Mutating a nanobody against a tetracycline repressor-like domain

The surface this nanobody covers is mostly loop, bordered by parts of helices, and it mixes charged side chains, small hydrophobic ones and glycines. It belongs to a tetracycline repressor-like C-terminal domain-containing protein from Gammaproteobacteria. All structures and effects on binding described here come from computation, not from laboratory measurement.

Target sequence: MRFWKIGPVIAYDSNLPVVTNFRHSVTVLVEIFNGPYGRLLQHLLGAAQSDPELGEAFAKRWIEPRRQMGREAIVEAVKKGELDPELDPELSMDLIYGVVYYRLTVSFSAMDDGFIEAIVDRDLGGYLVGRSV

Starting nanobody: QVQLVESGGGLVQAGGSLRLSCAASGFTSNIHKMWWYRQAPGKEREWVAAIRYNSPKTWYADSVKGRFTISRDNAKNTVYLQMNSLKPEDTAVYYCNVGTRISSYYVEHYWGQGTQVTVSA

Here is the predicted structure of the unmutated complex.
């Protein structure tokens, strides 16, 4: 089974606020893990720790495409003046998605809409630039 | 009451220079950063340059790097944009933005009214 086809990478809508795009992206990821293939993906994450070929495939086929999409969204948001250019895109994505995978693989804690909003807002909030009226 | 007033815009020929100023009043000592943005007719606003209030750190959009210089005078709470080697593509309304840090997770932003820069061929 080609596990990376279980959940498509969601294209960001440049007409929406960057916070909205990231909340949506995280929501889609969480829904995949709460859906019918979530347990399979959790087992794959566990197996990836001791199987270098699976670990490499997961990083290249699942993780990197999602990071690339987020990277592009941040670059565009900075260009458009939504985000402070001081924001580190790699650290930002580590902070947002790292907490998702922590809850999924370490704490086994629920992830609801309130949690998703909180982590995105906490990461991006200090770098948002207000739009003029 | 917070106010930002841009000045220094005008008409200039390609290859010329202009210096924009943005005078800020009504701010406390919690100013974090100052920005310049621009918006051409029919286009979305785009970021131009940024400067930290309390350090020499600066950032520039690729389209202006090497031609524009952002600077500040904290005693006057004024930010400047020196624009050299101007091109017709630089034609836009230029806006000043000042950010004040409210918390680790929130910066409040204030916008000026804008000043027109027109670069003729």
């Amino acid at each position: 089974m080609r596990f990376w086809k279980i959940g498509p990478v969601i294209a960001y809508d440049s007409n929406l606020p960057v916070v909205t795009n990231f909340r949506h992206s995280v929501t889609v990821l969480v829904e995949i893990f709460n859906g019918p293939y979530g347990r399979l993906l959790q087992h794959l994450l566990g197996a990836a720790q001791s199987d270098p070929e699976l670990g490499e495939a997961f990083a290249k086929r699942w993780i990197e495409p999602r990071r690339q999409m987020g990277r592009e969204a941040i670059v565009e948001a900075v260009k458009k003046g939504e985000l402070d250019p001081e924001l580190d895109p790699e650290l930002s994505m580590d902070l947002i998605y790292g907490v998702v995978y922590y809850r999924l693989t370490v704490s086994f804690s629920a992830m609801d809409d309130g949690f998703i909003e909180a982590i995105v807002d906490r990461d991006l909030g200090g770098y948002l630039v207000g739009r003029s009226v | 009451q917070v106010q930002l007033v841009e000045s220094g815009g005008g008409l200039v020929q390609a290859g010329g220079s202009l210096r924009l100023s943005c005078a800020a009043s009504g701010f406390t000592s919690n100013i974090h950063k100052m920005w310049w943005y621009r918006q051409a007719p029919g286009k979305e606003r785009e970021w131009v340059a940024a400067i930290r209030y309390n350090s020499p750190k600066t950032w520039y959009a690729d389209s202006v790097k090497g031609r524009f210089t952002i600077s500040r005078d904290n005693a006057k709470n004024t930010v400047y944009l020196q624009m050299n080697s101007l091109k017709p593509e630089d034609t836009a309304v230029y806006y000043c933005n000042v950010g004040t840090r409210i918390s680790s997770y929130y910066v409040e932003h204030y916008w000026g009214q804008g000043t027109q820069v027109t670069v003729s061929a």

Residues are numbered sequentially along each chain, without an antibody numbering scheme. Each round mutates the running best and is compared with it.

Round 1. Problem: Does H32Y, in the binder's CDR1, send predicted binding up, down or leave it flat? Solution: Down, by a lot. H32 only grazes target D84, yet with tyrosine the model cannot place the nanobody reliably. The larger ring may not fit here. The starting design remains the running best.

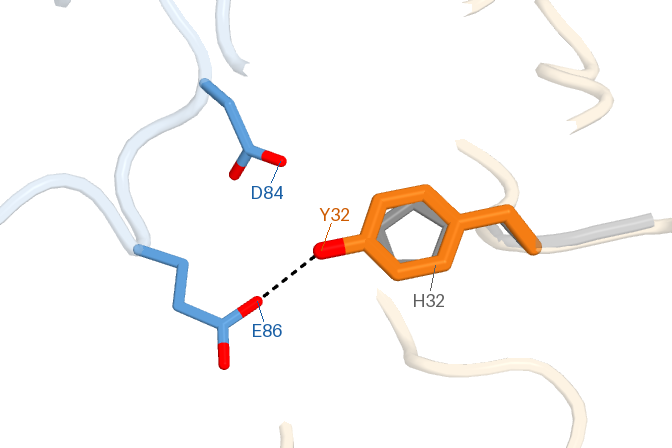
H32Y beside target D84 and E86, with the old side chain gray, the new one orange and target residues blue. The close-ups each come from a single predicted structure, whose polar contacts are dashed; the description keeps to bonds found in a majority of the models.

Round 2. Problem: Is the CDR3 variant H109Y predicted to be the better binder? Solution: No, predicted far worse. H109 hydrogen-bonds to the backbone of target L128 and rests against V129 and G130. Tyrosine gives no dependable binding mode, perhaps because its longer side chain cannot reproduce that bond. Histidine stays.

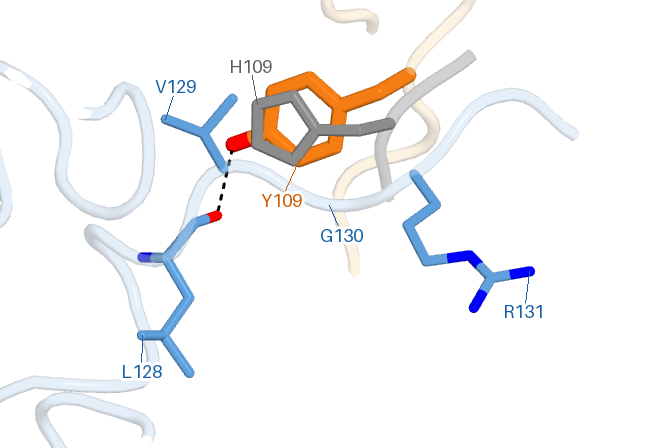
H109Y with target L128, V129, G130 and R131.

Round 3. Problem: Does modelled binding get worse or better with N97Y, at the base of CDR3? Solution: Much worse, most likely. N97 lightly brushes target V129 and G130, whereas the tyrosine variant has no trustworthy placement. A bulky ring may crowd this loop, and the mutation is dropped.

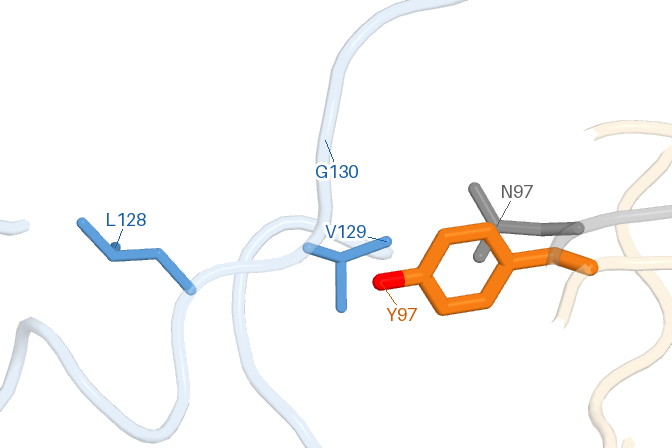
N97Y with target L128, V129 and G130.

Round 4. Problem: Up, down or flat: how do T100I and E108I together, both in CDR3, affect predicted binding? Solution: Up. Neither position holds a steady target contact before or after. Binder Y37 even loses its contact with target V129, and binder W111 its hydrogen bond and packing with G130. The contacts do not explain the gain, and neither isoleucine can be credited alone. Both enter the running best.

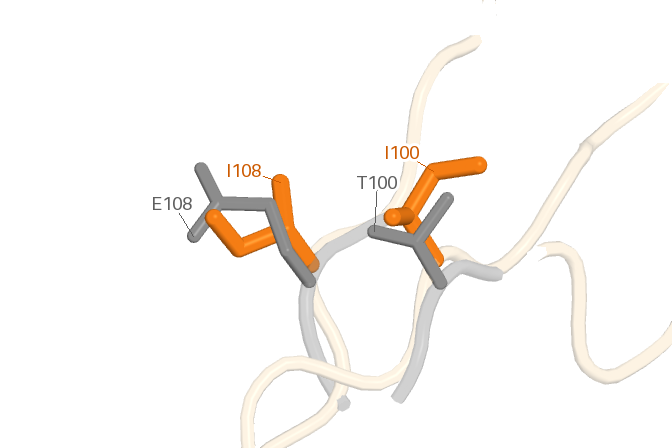
T100I and E108I, with no target residue close enough to draw.

Round 5. Problem: Is S104N, in CDR3, predicted to improve binding? Solution: No, predicted comparable. Serine and asparagine both just skim target G126, so one modest polar side chain seems as suitable as the other. Elsewhere, binder R45 stops packing against target S132. The running best keeps serine.

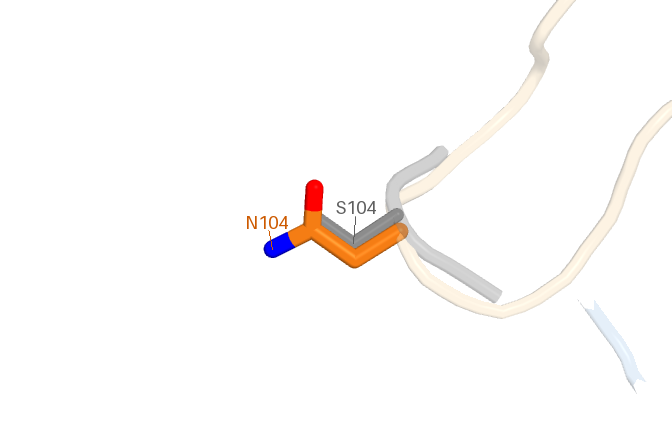
S104N, with no target residue near enough to be shown.

Round 6. Problem: Is binding expected to get worse or better with the CDR3 pair N97Y and S104A? Solution: Far worse, most likely. N97 sits lightly against target V129 and S104 against G126, but the variant's position on the target is uncertain. N97Y is the likelier cause, since it has the same effect alone in round 3. Neither mutation is kept.

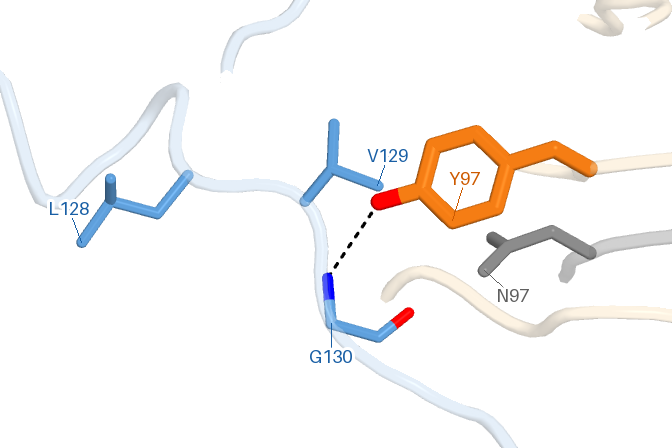
N97Y from this pair, with target L128, V129 and G130.

Round 7. Problem: Do S104V and Y105F, neighbours in CDR3, move predicted binding up, down or not at all? Solution: Sharply down. S104 grazes target G126, while Y105 lies against R122, hydrogen-bonds to it, and makes a backbone-to-backbone bond with G126. With both hydroxyls gone and a branched side chain at 104, no reliable complex emerges. This round cannot separate the two mutations, and both are discarded.

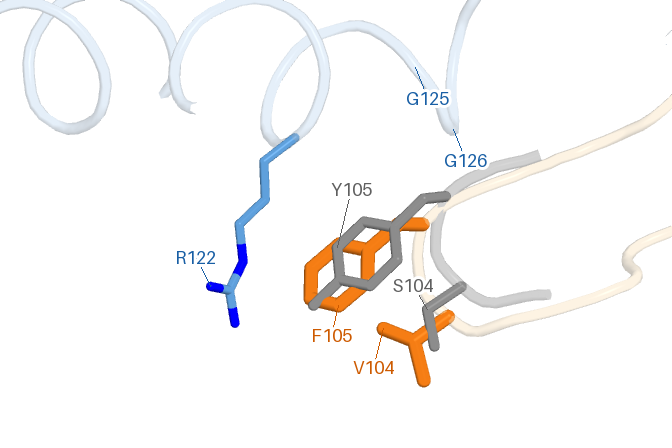
S104V and Y105F with target R122, G125 and G126.

Round 8. Problem: Is the CDR3 variant Y106E predicted to be the better binder? Solution: Yes, predicted better. Glutamate, like tyrosine, makes only glancing contact with target G125 and G126. The differences lie in the binder's framework, where Y37 regains target V129 and R45 hydrogen-bonds to the backbone of G81. Any benefit therefore seems indirect. Y106E joins the running best.

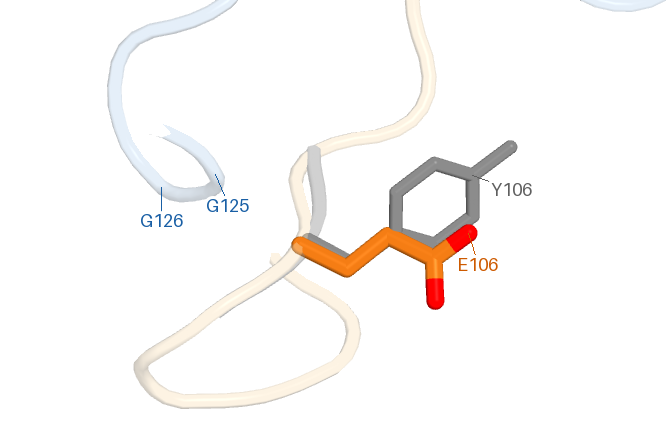
Y106E with target G125 and G126.

Round 9. Problem: Does modelled binding get worse or better with H109F in CDR3? Solution: Much worse, most likely. In the running best, H109 bonds to the backbone of target L128 and leans on V129. Phenylalanine offers a ring without hydrogen-bonding nitrogens, which may be why the model finds no convincing fit. Histidine is retained.

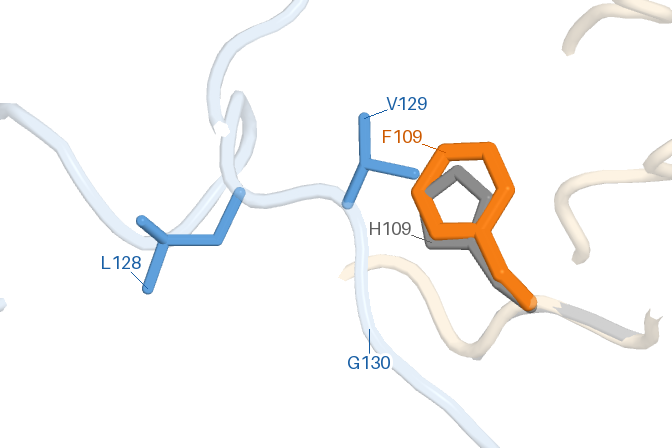
H109F laid onto the earlier design's pose, with target L128, V129 and G130.

Round 10. Problem: Up, down or flat: what does A50S, in CDR2, do to predicted binding? Solution: Down. Both side chains make only slight contact with target P85, but binder K33 loses its packing against E86. A hydroxyl may suit the nonpolar proline ring less well than alanine's methyl does. Alanine stays.

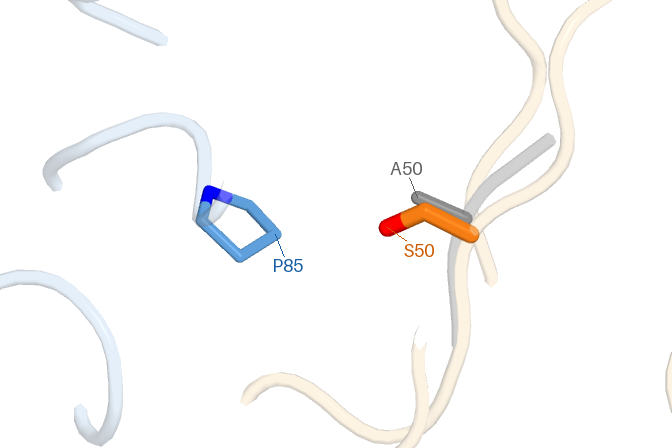
A50S with target P85.

Round 11. Problem: Is the CDR2 variant W59Y predicted to bind better? Solution: No, predicted far worse. W59 lies across target P85 and E86, and with tyrosine the model has no firm placement for the binder. A single ring probably covers this patch less well than tryptophan's double ring. The running best is unchanged.

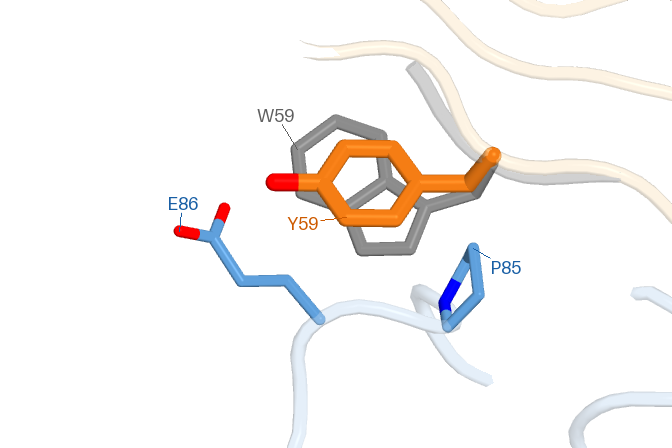
W59Y superimposed on the earlier design's pose, with target P85 and E86.

Round 12. Problem: Is binding expected to get worse or better with H109L in CDR3? Solution: Far worse, most likely. Leucine could in principle cover target V129, but its side chain cannot bond to the L128 backbone, and no dependable complex results. Together with the tyrosine and phenylalanine variants, this suggests that histidine's shape and ring nitrogens both matter. H109 remains.

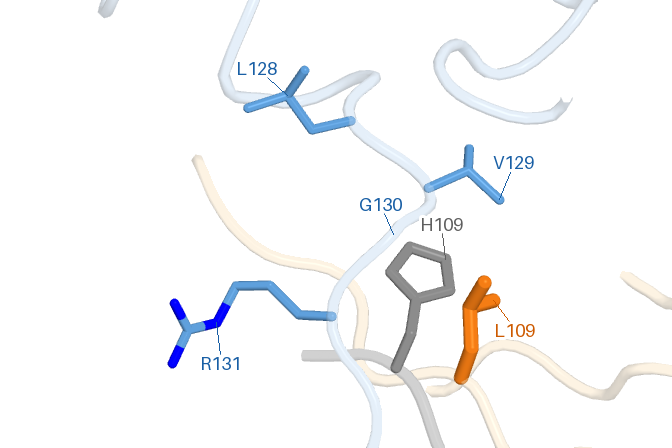
H109L with target L128, V129, G130 and R131.

Round 13. Problem: Does Y105V, in CDR3, send predicted binding up, down or leave it flat? Solution: Flat. Valine gives up the hydrogen bond to target R122 but still nestles against it and keeps the backbone bond with G126. The binder's Y37 contact with V129 and R45 bond to G81 also disappear. The tyrosine hydroxyl thus looks dispensable, and its loss alone is unlikely to explain round 7. The running best keeps tyrosine.

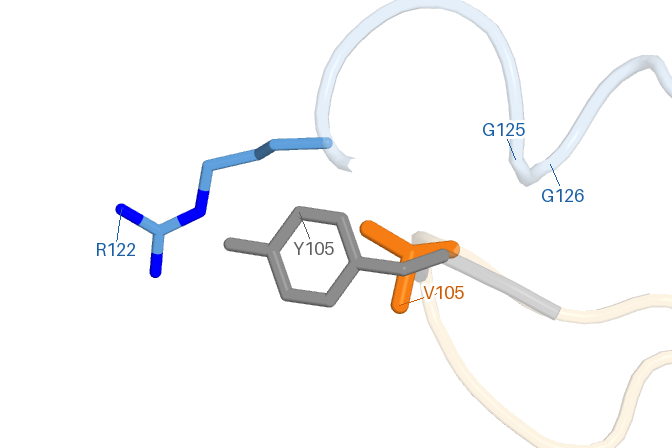
Y105V with target R122, G125 and G126.

Round 14. Problem: Is Y110R, at the end of CDR3, predicted to give the better binder? Solution: No, predicted worse. Neither tyrosine nor arginine touches the target consistently, so the contacts offer no explanation for the drop. The mutation is set aside.

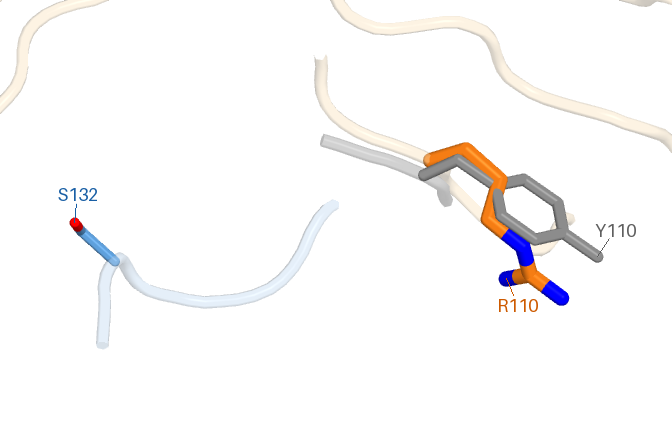
Y110R with target S132.

Round 15. Problem: Does modelled binding get worse or better with I108F in CDR3? Solution: Most likely neither. Neither side chain has a lasting target contact, which may be why the larger one is tolerated. Binder R101 loses a hydrogen bond to the backbone of target G126 at no evident cost. Isoleucine stays.

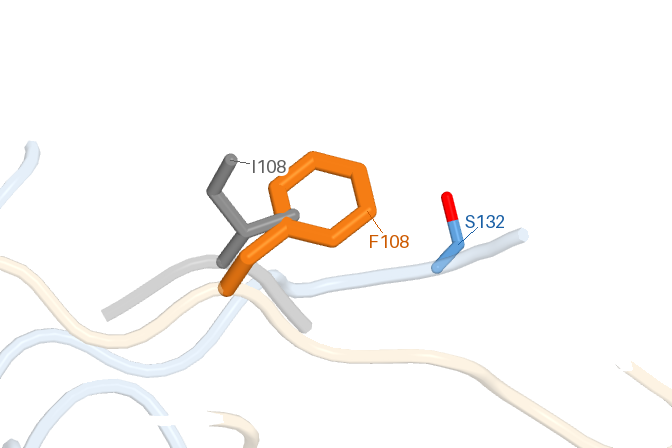
I108F with target S132.

Round 16. Problem: Up, down or flat: how does W59F, in CDR2, affect predicted binding? Solution: Far down. Phenylalanine keeps the contact with target E86 but loses P85. Binder R45 also loses its bond to the G81 backbone, and a new contact between binder Y110 and target V133 does not compensate. As with tyrosine, one ring seems too small to span the patch. Tryptophan is kept.

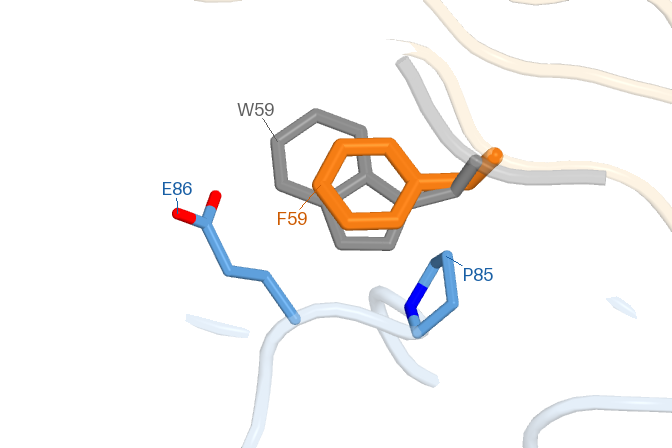
W59F with target P85 and E86.

Round 17. Problem: Is the CDR1 variant H32D predicted to be the better binder? Solution: Yes, predicted better. H32 has no steady target contact in the running best, and aspartate puts a negative charge near target D84, which would ordinarily be unfavorable. However, binder W35 gains contact with target P85. Given the tyrosine result in round 1, a smaller side chain may let CDR1 settle more closely, though the charge pairing itself explains no gain. H32D is carried forward.

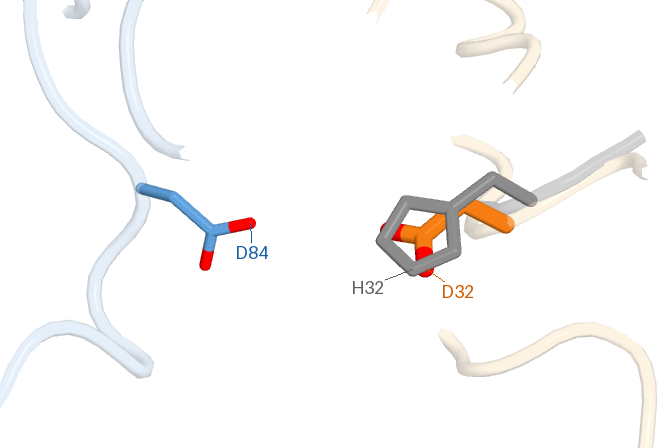
H32D with target D84.

The best design overall carries H32D, T100I, Y106E and E108I. It is predicted to bind far better than the starting design, and its modelled interface is of moderate confidence.

Final nanobody: QVQLVESGGGLVQAGGSLRLSCAASGFTSNIDKMWWYRQAPGKEREWVAAIRYNSPKTWYADSVKGRFTISRDNAKNTVYLQMNSLKPEDTAVYYCNVGIRISSYEVIHYWGQGTQVTVSA

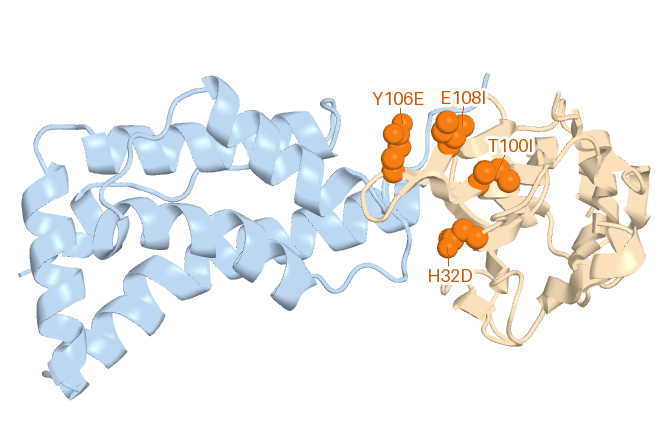
The whole final complex, with the target pale blue, the binder pale orange and the side chains that differ from the start as orange spheres.

What does this target want from a binder? The predictions favor positive side chains facing its acidic loop: binder K33 forms salt bridges with target D84 and E86, and binder R52 with E86. Binder E44 likewise pairs with target K80. Aromatic residues cover the small hydrophobic ones, with binder W35, Y37 and W111 on target V129, and binder W47 on V78 and P85 while bonding to the K79 backbone. No round mutates these binder residues, so their roles rest on the modelled contacts alone.

Among the binder positions tested, the predictions most clearly favor tryptophan at 59, spanning target P85 and E86, and histidine at 109, bonded to the target L128 backbone. Position 105 accepts tyrosine or valine against target R122. The predicted gains come at the margins, from aspartate at 32, glutamate at 106 and the isoleucine pair at 100 and 108. The predictions argue against tyrosine at 32 or 97, a single ring at 59, tyrosine, phenylalanine or leucine at 109, serine at 50, arginine at 110, and S104V combined with Y105F.